# Mutating a nanobody against a DUF5640 domain-containing protein

Target sequence: MKQFYLLAIVATLITACDGLKAIPSEKKSYIGTWQGEYMAITITSDAKINYKYKKDTVSKTIQAPIFEFIGNDFKVSVSGLNTVFVVSKVPYFEDGVWKMVIDDQLVIRKNALYL

Starting nanobody: QVQLVESGGGLVQAGGSLRLSCAASGFTVSNVDMHWYRQAPGKEREWVAAIEFDGDETHYADSVKGRFTISRDNAKNTVYLQMNSLKPEDTAVYYCNVLDVGESGTLEYYWGQGTQVTVSA

Here is the predicted structure of the unmutated complex.
């Protein structure tokens, strides 16, 4: 009596996400260095971030490529773990400055270093 | 030391034109967003125009769109406001401005002394 195990191989097609090589044109306004009360984030034209957070004794730093935009939000991968940055208010110009709300913080776009 | 010196204001009849200049020192105008504000007598200072350091994109208050043009000359470290089709409502002291964003997201505004624009009916 031969026992045959019917192994149903569910081939999950994991689409390889190579990460973005550049910020999409419709997200161009995200590019820049943004400063809030507890965080700063630099978003580059080649779709990379440099994120710093410091509040009380909590400190985080993330340097990672952006893998994809999910609506207004974007996802990065750090050491095999995905992190989603929630952009609840996309970049907007108000009273002479660019602002956005990201990670529940109001951030303001900085000038270059020579000021 | 950041310094901004506005010039080019004056008295002009309605429908006329003026060009304001803002000479900057202590920083390079191509590295920062530059702004014009104005303050009419008895009113709050209001934003008028901006030019972004990256890509030279320009922004205008609705009240001046199509009539005013902000520009800069990086070689002269100078920002301009070309004002056309002037109206009596444009009468104000015009200020050049730059702002810095501190580590906690605080804003520090740098102002010039201003230049008076008076538009007669």

The site on the DUF5640 domain-containing protein comprised strand residues, including Q35, F93, V97, W98, I108 and R109, and adjoining loops, notably K110 to L115. The nanobody's CDR1 lay along that last stretch, CDR2 faced target F93 and W98, and CDR3 reached target V97, I108 and Q35.

All structures were modeled, so every effect on binding is a prediction rather than a measurement. Numbering is sequential along each chain, not by an antibody scheme. Mutations are always in the nanobody, and the starting design served as the first lead.

## CDR3 and the target strands

The first step combined L99->V and G105->K. L99 had packed on target V97 and made a backbone hydrogen bond to target N111, while G105 grazed target Q35, G36 and I108. With these mutations, the current lead was predicted to remain the better binder. The variant had no reliable pose, leaving the cause open.

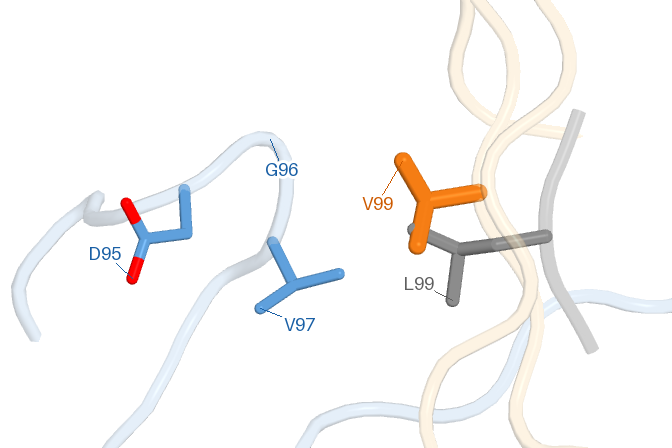
L99->V near target D95, G96 and V97, with the old side chain gray, the new one orange and target residues blue. These views use one predicted model apiece and draw its polar contacts as dashes; the text counts only contacts that most of the models share.

D100->F replaced an aspartate resting on target L115, and G105->R put a long cation at the lightly contacting glycine. The predicted effect on binding was unfavorable. No dependable pose emerged to show whether phenylalanine could use the nearby leucine.

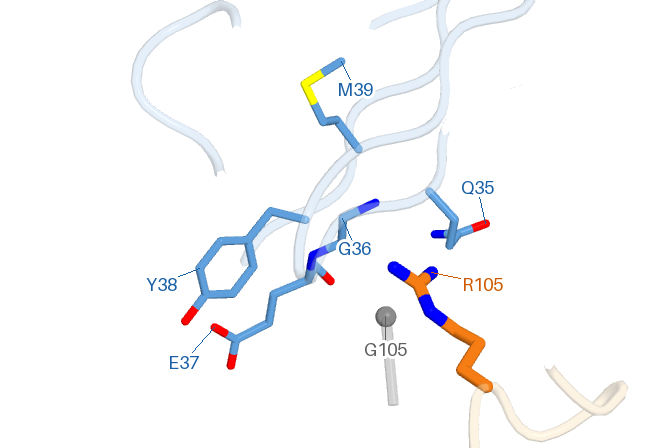
G105->R, overlaid on the earlier pose, near target Q35, G36 and E37.

Next came V29->I, F53->Y and V101->I. V29 had no stable contact, F53 skimmed target R109, N111 and A112, and V101 packed on target Q35, I108 and K110. The variant showed reduced predicted binding. Its placement was uncertain, so the cost of these conservative changes went unexplained.

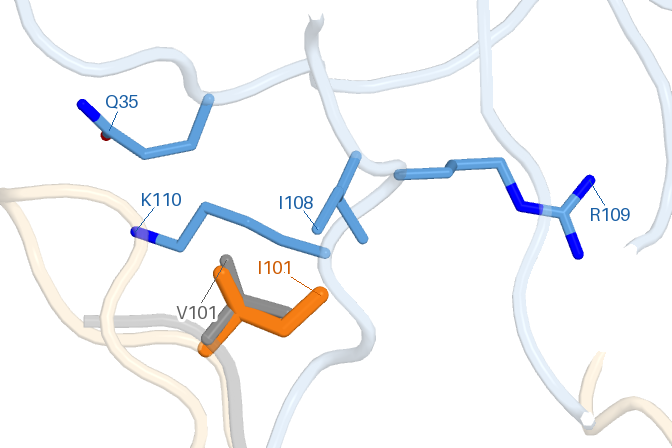
V101->I beside target Q35, I108, R109 and K110.

G102->D and G105->N replaced two glycines that brushed target Q35. The current lead was expected to bind better than this variant, which found no convincing pose. Glycine permits backbone angles that other residues resist, and CDR3 may have needed that freedom at 105.

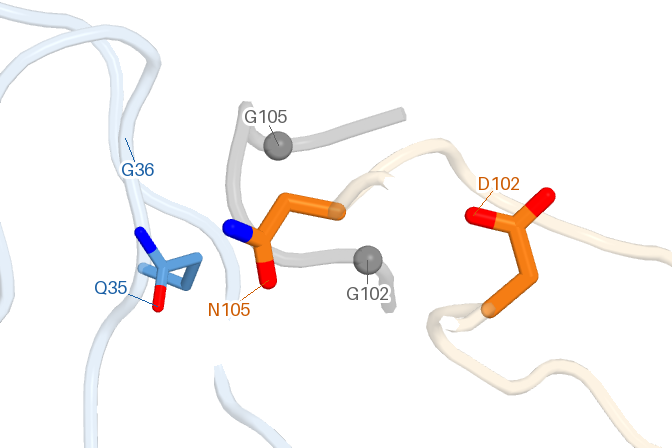
G102->D and G105->N, overlaid on the earlier pose, near target Q35 and G36.

## CDR1, CDR3 and the target's terminal loop

D33->G was paired with D100->M, at the contact with target L115. D33 had formed a salt bridge with target R109 and a backbone hydrogen bond to target N111. The computed effect was strongly unfavorable. No pose could be trusted, but glycine cannot form a salt bridge, making that loss a plausible cause.

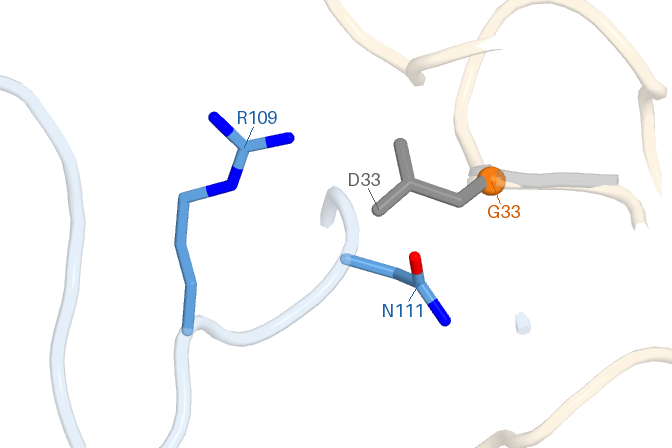
D33->G, overlaid on the earlier pose, near target R109 and N111.

L99->N made the side chain against target V97 polar, and G102->P stiffened the loop near target Q35. Predicted binding was about unchanged, and the current lead was kept. N99 retained the backbone bond to target N111 but lost the packing. Nanobody F27 moved from target L115 to L113, and nanobody V2 gained contacts with target L113 and Y114, perhaps compensating.

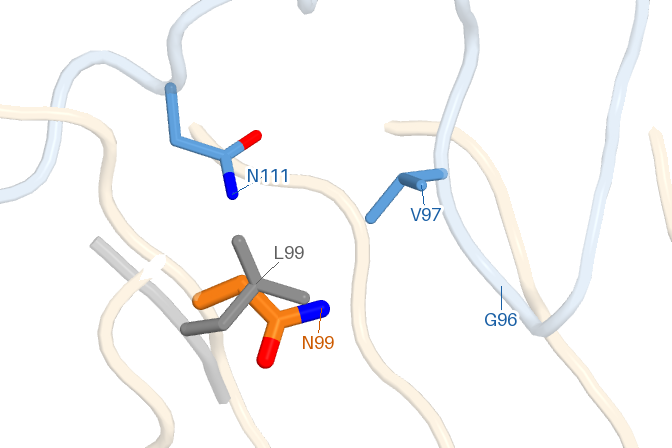
L99->N beside target G96, V97 and N111.

F27->Y and N31->I altered residues that lay on target L115 and Y114, respectively. The current lead was predicted to remain the stronger binder. Without a reliable pose, neither the added hydroxyl nor the lost amide could be singled out.

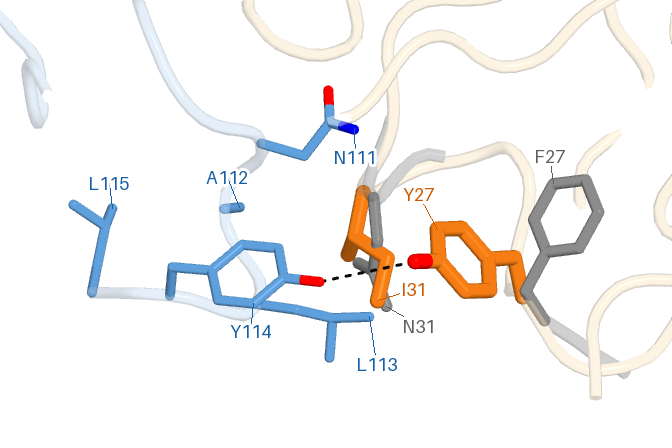
F27->Y and N31->I along target N111 to L115.

H35->Q changed the residue against target G96, and V101->Q the one among target Q35, I108 and K110. The modeled effect was unfavorable, and the pose was unresolved. A flexible, polar glutamine may have substituted poorly for compact valine beside target I108.

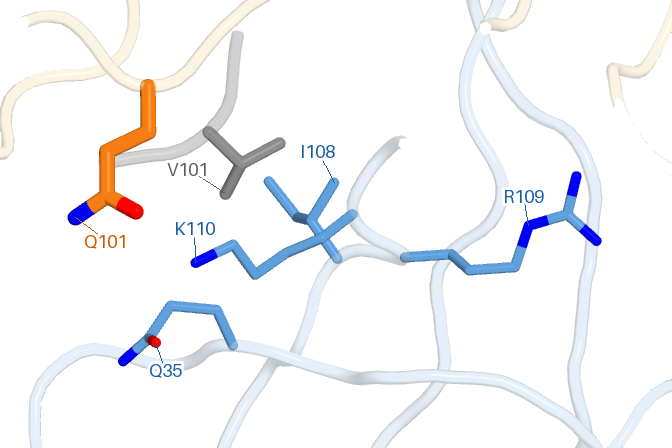
V101->Q, overlaid on the earlier pose, near target Q35, I108 and K110.

D33->Y exchanged the partner of target R109 for an aromatic ring, while G105->D added an acid near target G36. The variant showed weaker predicted binding and no settled pose. Loss of the charge pair was again a possible reason.

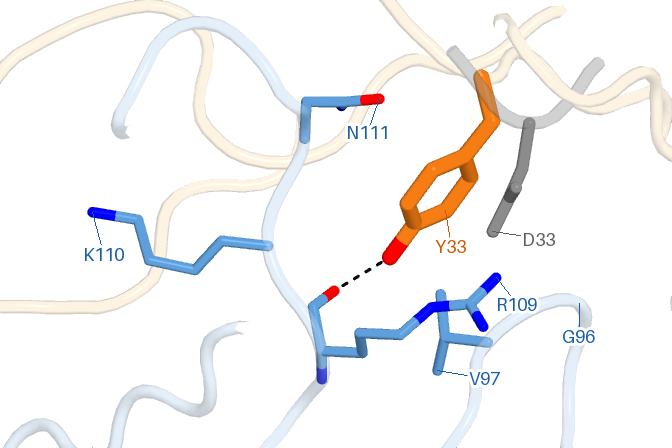
D33->Y near target R109, K110 and N111.

## CDR2 and the aromatic patch

H59->Y enlarged a ring that packed on target F93 and W98, and D100->K reversed the charge beside target L115. The current lead was expected to outperform this variant. No credible pose was available to separate the two effects.

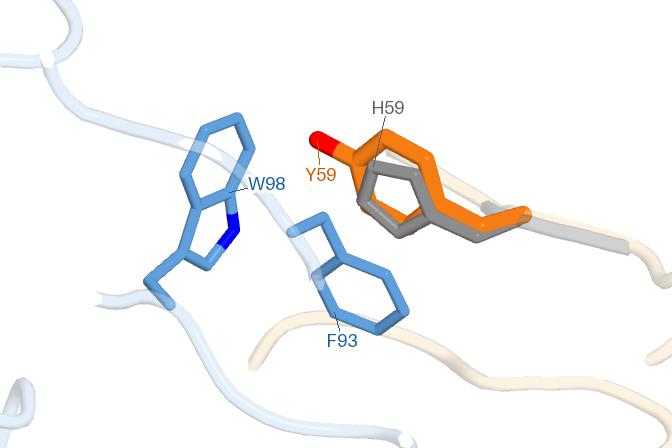
H59->Y, overlaid on the earlier pose, near target F93 and W98.

A50->Y enlarged a small contact with target F93, and L99->I shifted the branch point of the side chain on target V97. The predicted effect was favorable, and the variant became the current lead. Y50 kept the contact with target F93 and hydrogen-bonded to target W98 and R109. I99 packed on both target G96 and V97, and nanobody V2, F27 and V32 gained contact with target L113. Tyrosine's ring and hydroxyl probably suited this part aromatic, part polar patch, although neither mutation was tested alone.

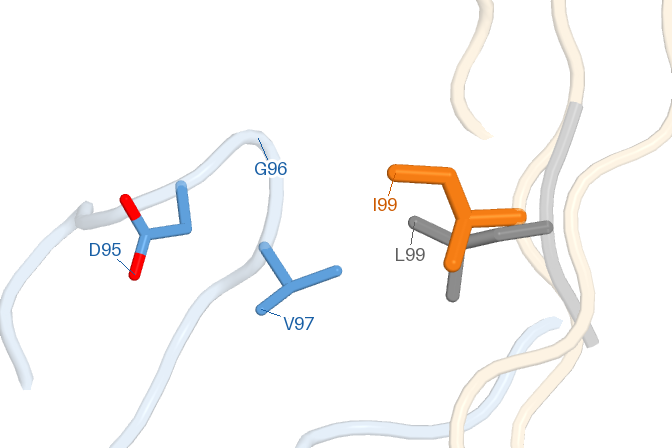
L99->I beside target D95, G96 and V97.

## The CDR1 and CDR2 surfaces

N31->Y and D33->P followed. N31 now packed and hydrogen-bonded through its backbone to target A112, and D33 still held target R109 and N111. Predicted binding fell. Y31 hardly reached target A112, and P33 merely packed on target N111. Proline has neither a charge nor a backbone NH, which probably explained the loss of both polar links.

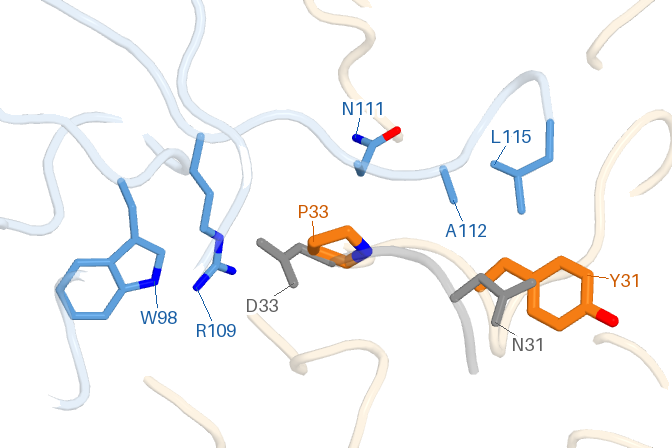
N31->Y and D33->P near target R109, N111 and A112.

V29->F and D56->N changed two residues without stable target contacts. This variant was predicted to outperform the current lead and replaced it. Neither new side chain made steady contact, but nanobody T28 gained a backbone hydrogen bond with target L113, and nanobody N31 traded its backbone bond for a side-chain bond to the backbone of target A112. The benefit was presumably indirect, perhaps through the shape of CDR1.

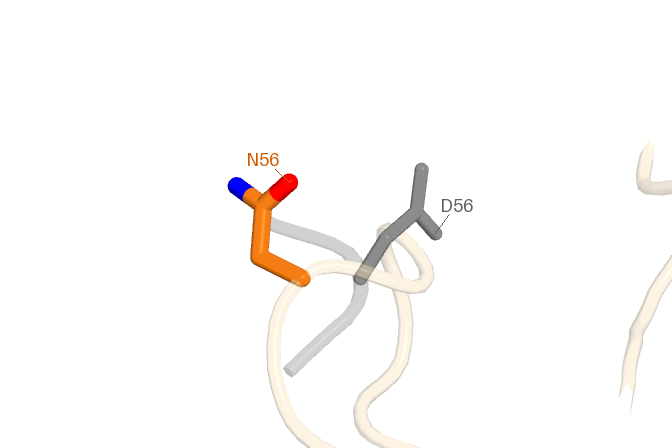
D56->N, with no target residue close enough to be drawn.

T28->S removed a methyl group at the backbone link to target L113, and I99->N replaced the hydrocarbon on target G96 and V97. The computed effect was unfavorable. S28 added a hydrogen bond to the backbone of target L113, but N99 kept only its backbone bond, and nanobody N31 lost its hold on target A112. Since N99 had been tolerated earlier, its lost packing was probably only part of the cause.

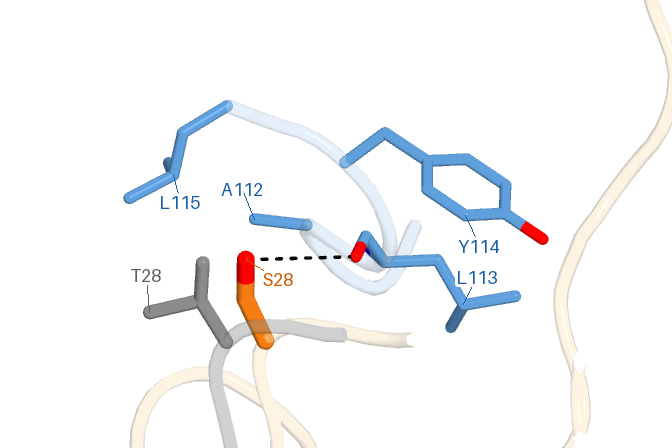
T28->S beside target A112 to L115.

Y50->D replaced the tyrosine linking target F93, W98 and R109, while I99->L restored the original residue against target V97. The variant showed greatly reduced predicted binding and had no reliable pose. Leucine had been compatible with the starting pose, so suspicion fell on placing a short acid against target F93.

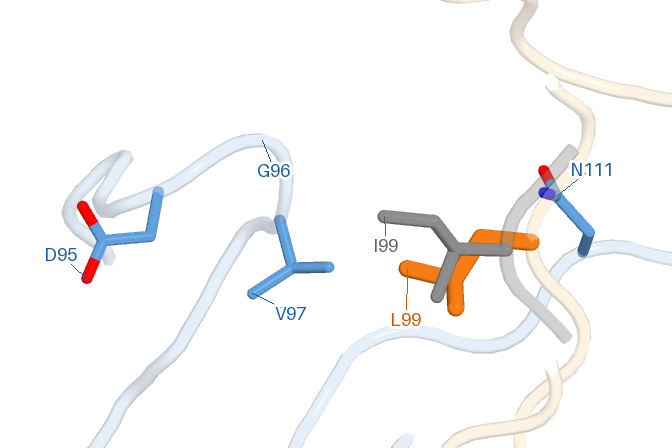
I99->L near target G96, V97 and N111.

G26->L, at a glancing contact with target Y114, was combined with Y50->I in the aromatic patch. The current lead was predicted to be the far better binder. L26 gained no real contact, and I50 packed on target F93 without either hydrogen bond. Although nanobody E52 picked up a bond to target W98, hydrophobic bulk apparently could not replace tyrosine. Losing the glycine may also have contributed.

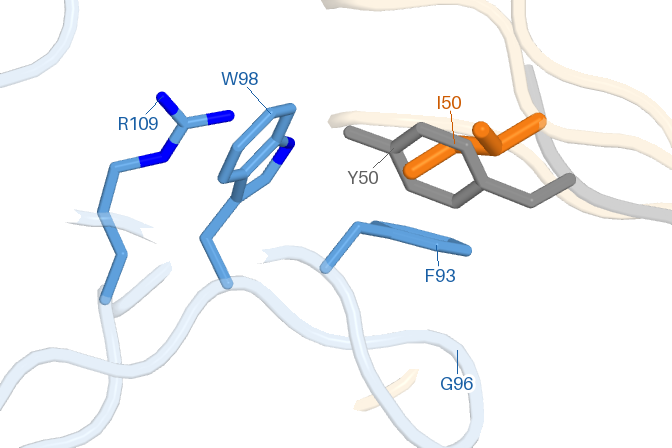
Y50->I among target F93, W98 and R109.

## The CDR3 tip and its neighbors

V32->A shortened a side chain on target N111 and L113. It came with G102->L and S104->G, both at faint contacts around target Q35. The predicted effect was favorable, and all three mutations entered the current lead. A32 packed only on target N111, positions 102 and 104 remained peripheral, and nanobody V101 gained a backbone hydrogen bond to target K110. The loops may have settled more closely, but no single mutation could be credited.

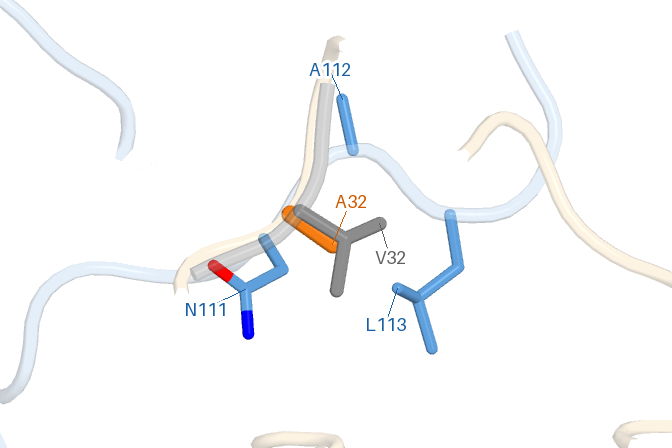
V32->A beside target N111, A112 and L113.

F27->D replaced the ring on target L113, and G105->Y added one at the light contact with target G36, E37 and I108. Predicted binding dropped sharply. Y105 packed on those three residues and target L106, but D27 only grazed target L115, and nanobody T28 and D100 lost contacts with target L113. An acid probably suited that leucine poorly, and the new packing did not compensate.

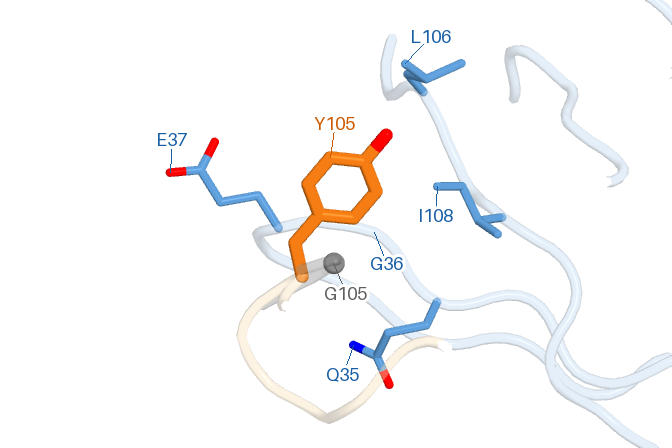
G105->Y against target G36, E37, L106 and I108.

H35->R, G104->R and G105->E introduced three charges. H35 had packed on target G96 and hydrogen-bonded to its backbone, while both glycines skimmed target Q35 to E37. The current lead was expected to remain the better binder. R35 preserved the histidine's contacts, R104 made little contact, and E105 formed a salt bridge with target K54. However, the pose shifted and nanobody F27 and T28 lost target L113, which likely outweighed the new charge pair.

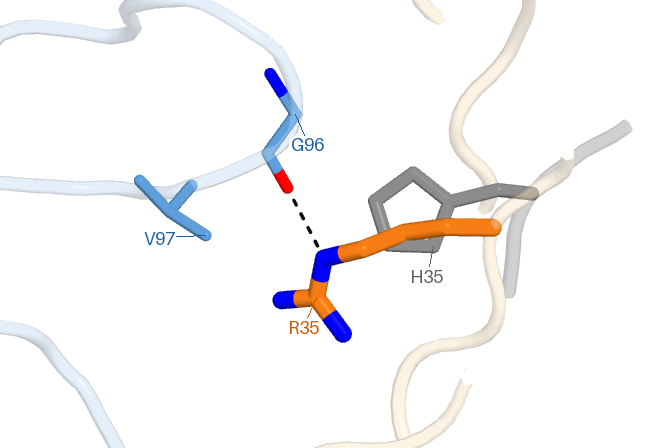
H35->R beside target G96 and V97.

## The interface as a whole

The best design carried V29->F, V32->A, A50->Y, D56->N, L99->I, G102->L and S104->G. It had a confidently modeled interface and was predicted to bind far better than the starting nanobody.

Final sequence: QVQLVESGGGLVQAGGSLRLSCAASGFTFSNADMHWYRQAPGKEREWVAYIEFDGNETHYADSVKGRFTISRDNAKNTVYLQMNSLKPEDTAVYYCNVIDVLEGGTLEYYWGQGTQVTVSA

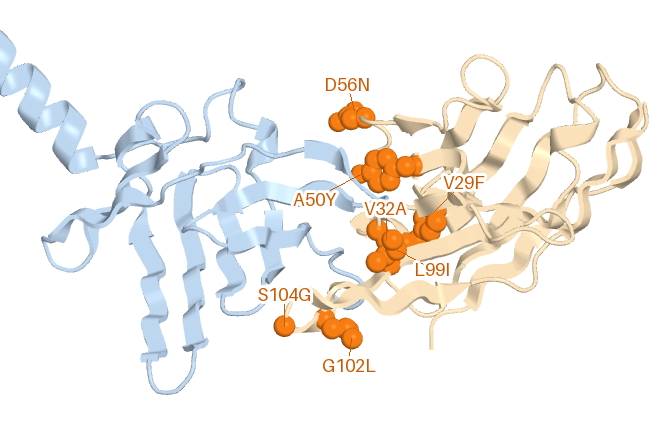
The final complex, with the target pale blue, the nanobody pale orange and side chains that differ from the start as orange spheres.

Although mutations were always tested in groups, the predictions favored a consistent arrangement. Target R109 was best met by the nanobody's acidic D33 and E52, together with Y50, whose ring packed on target F93 and whose hydroxyl could also reach target W98. The target's terminal loop favored hydrophobic F27 against its L113 and hydrogen bonds to its backbone from nanobody T28 and N31. In CDR3, the branched hydrophobic I99 and V101 covered target V97 and I108 while their backbones bonded to target N111 and K110.

The predictions argued against removing the acid at nanobody position 33, replacing the tyrosine at 50, putting a charge at 27 or giving up the glycine at 105. New contacts at the CDR3 tip did not pay when CDR1 lost its hold on target L113.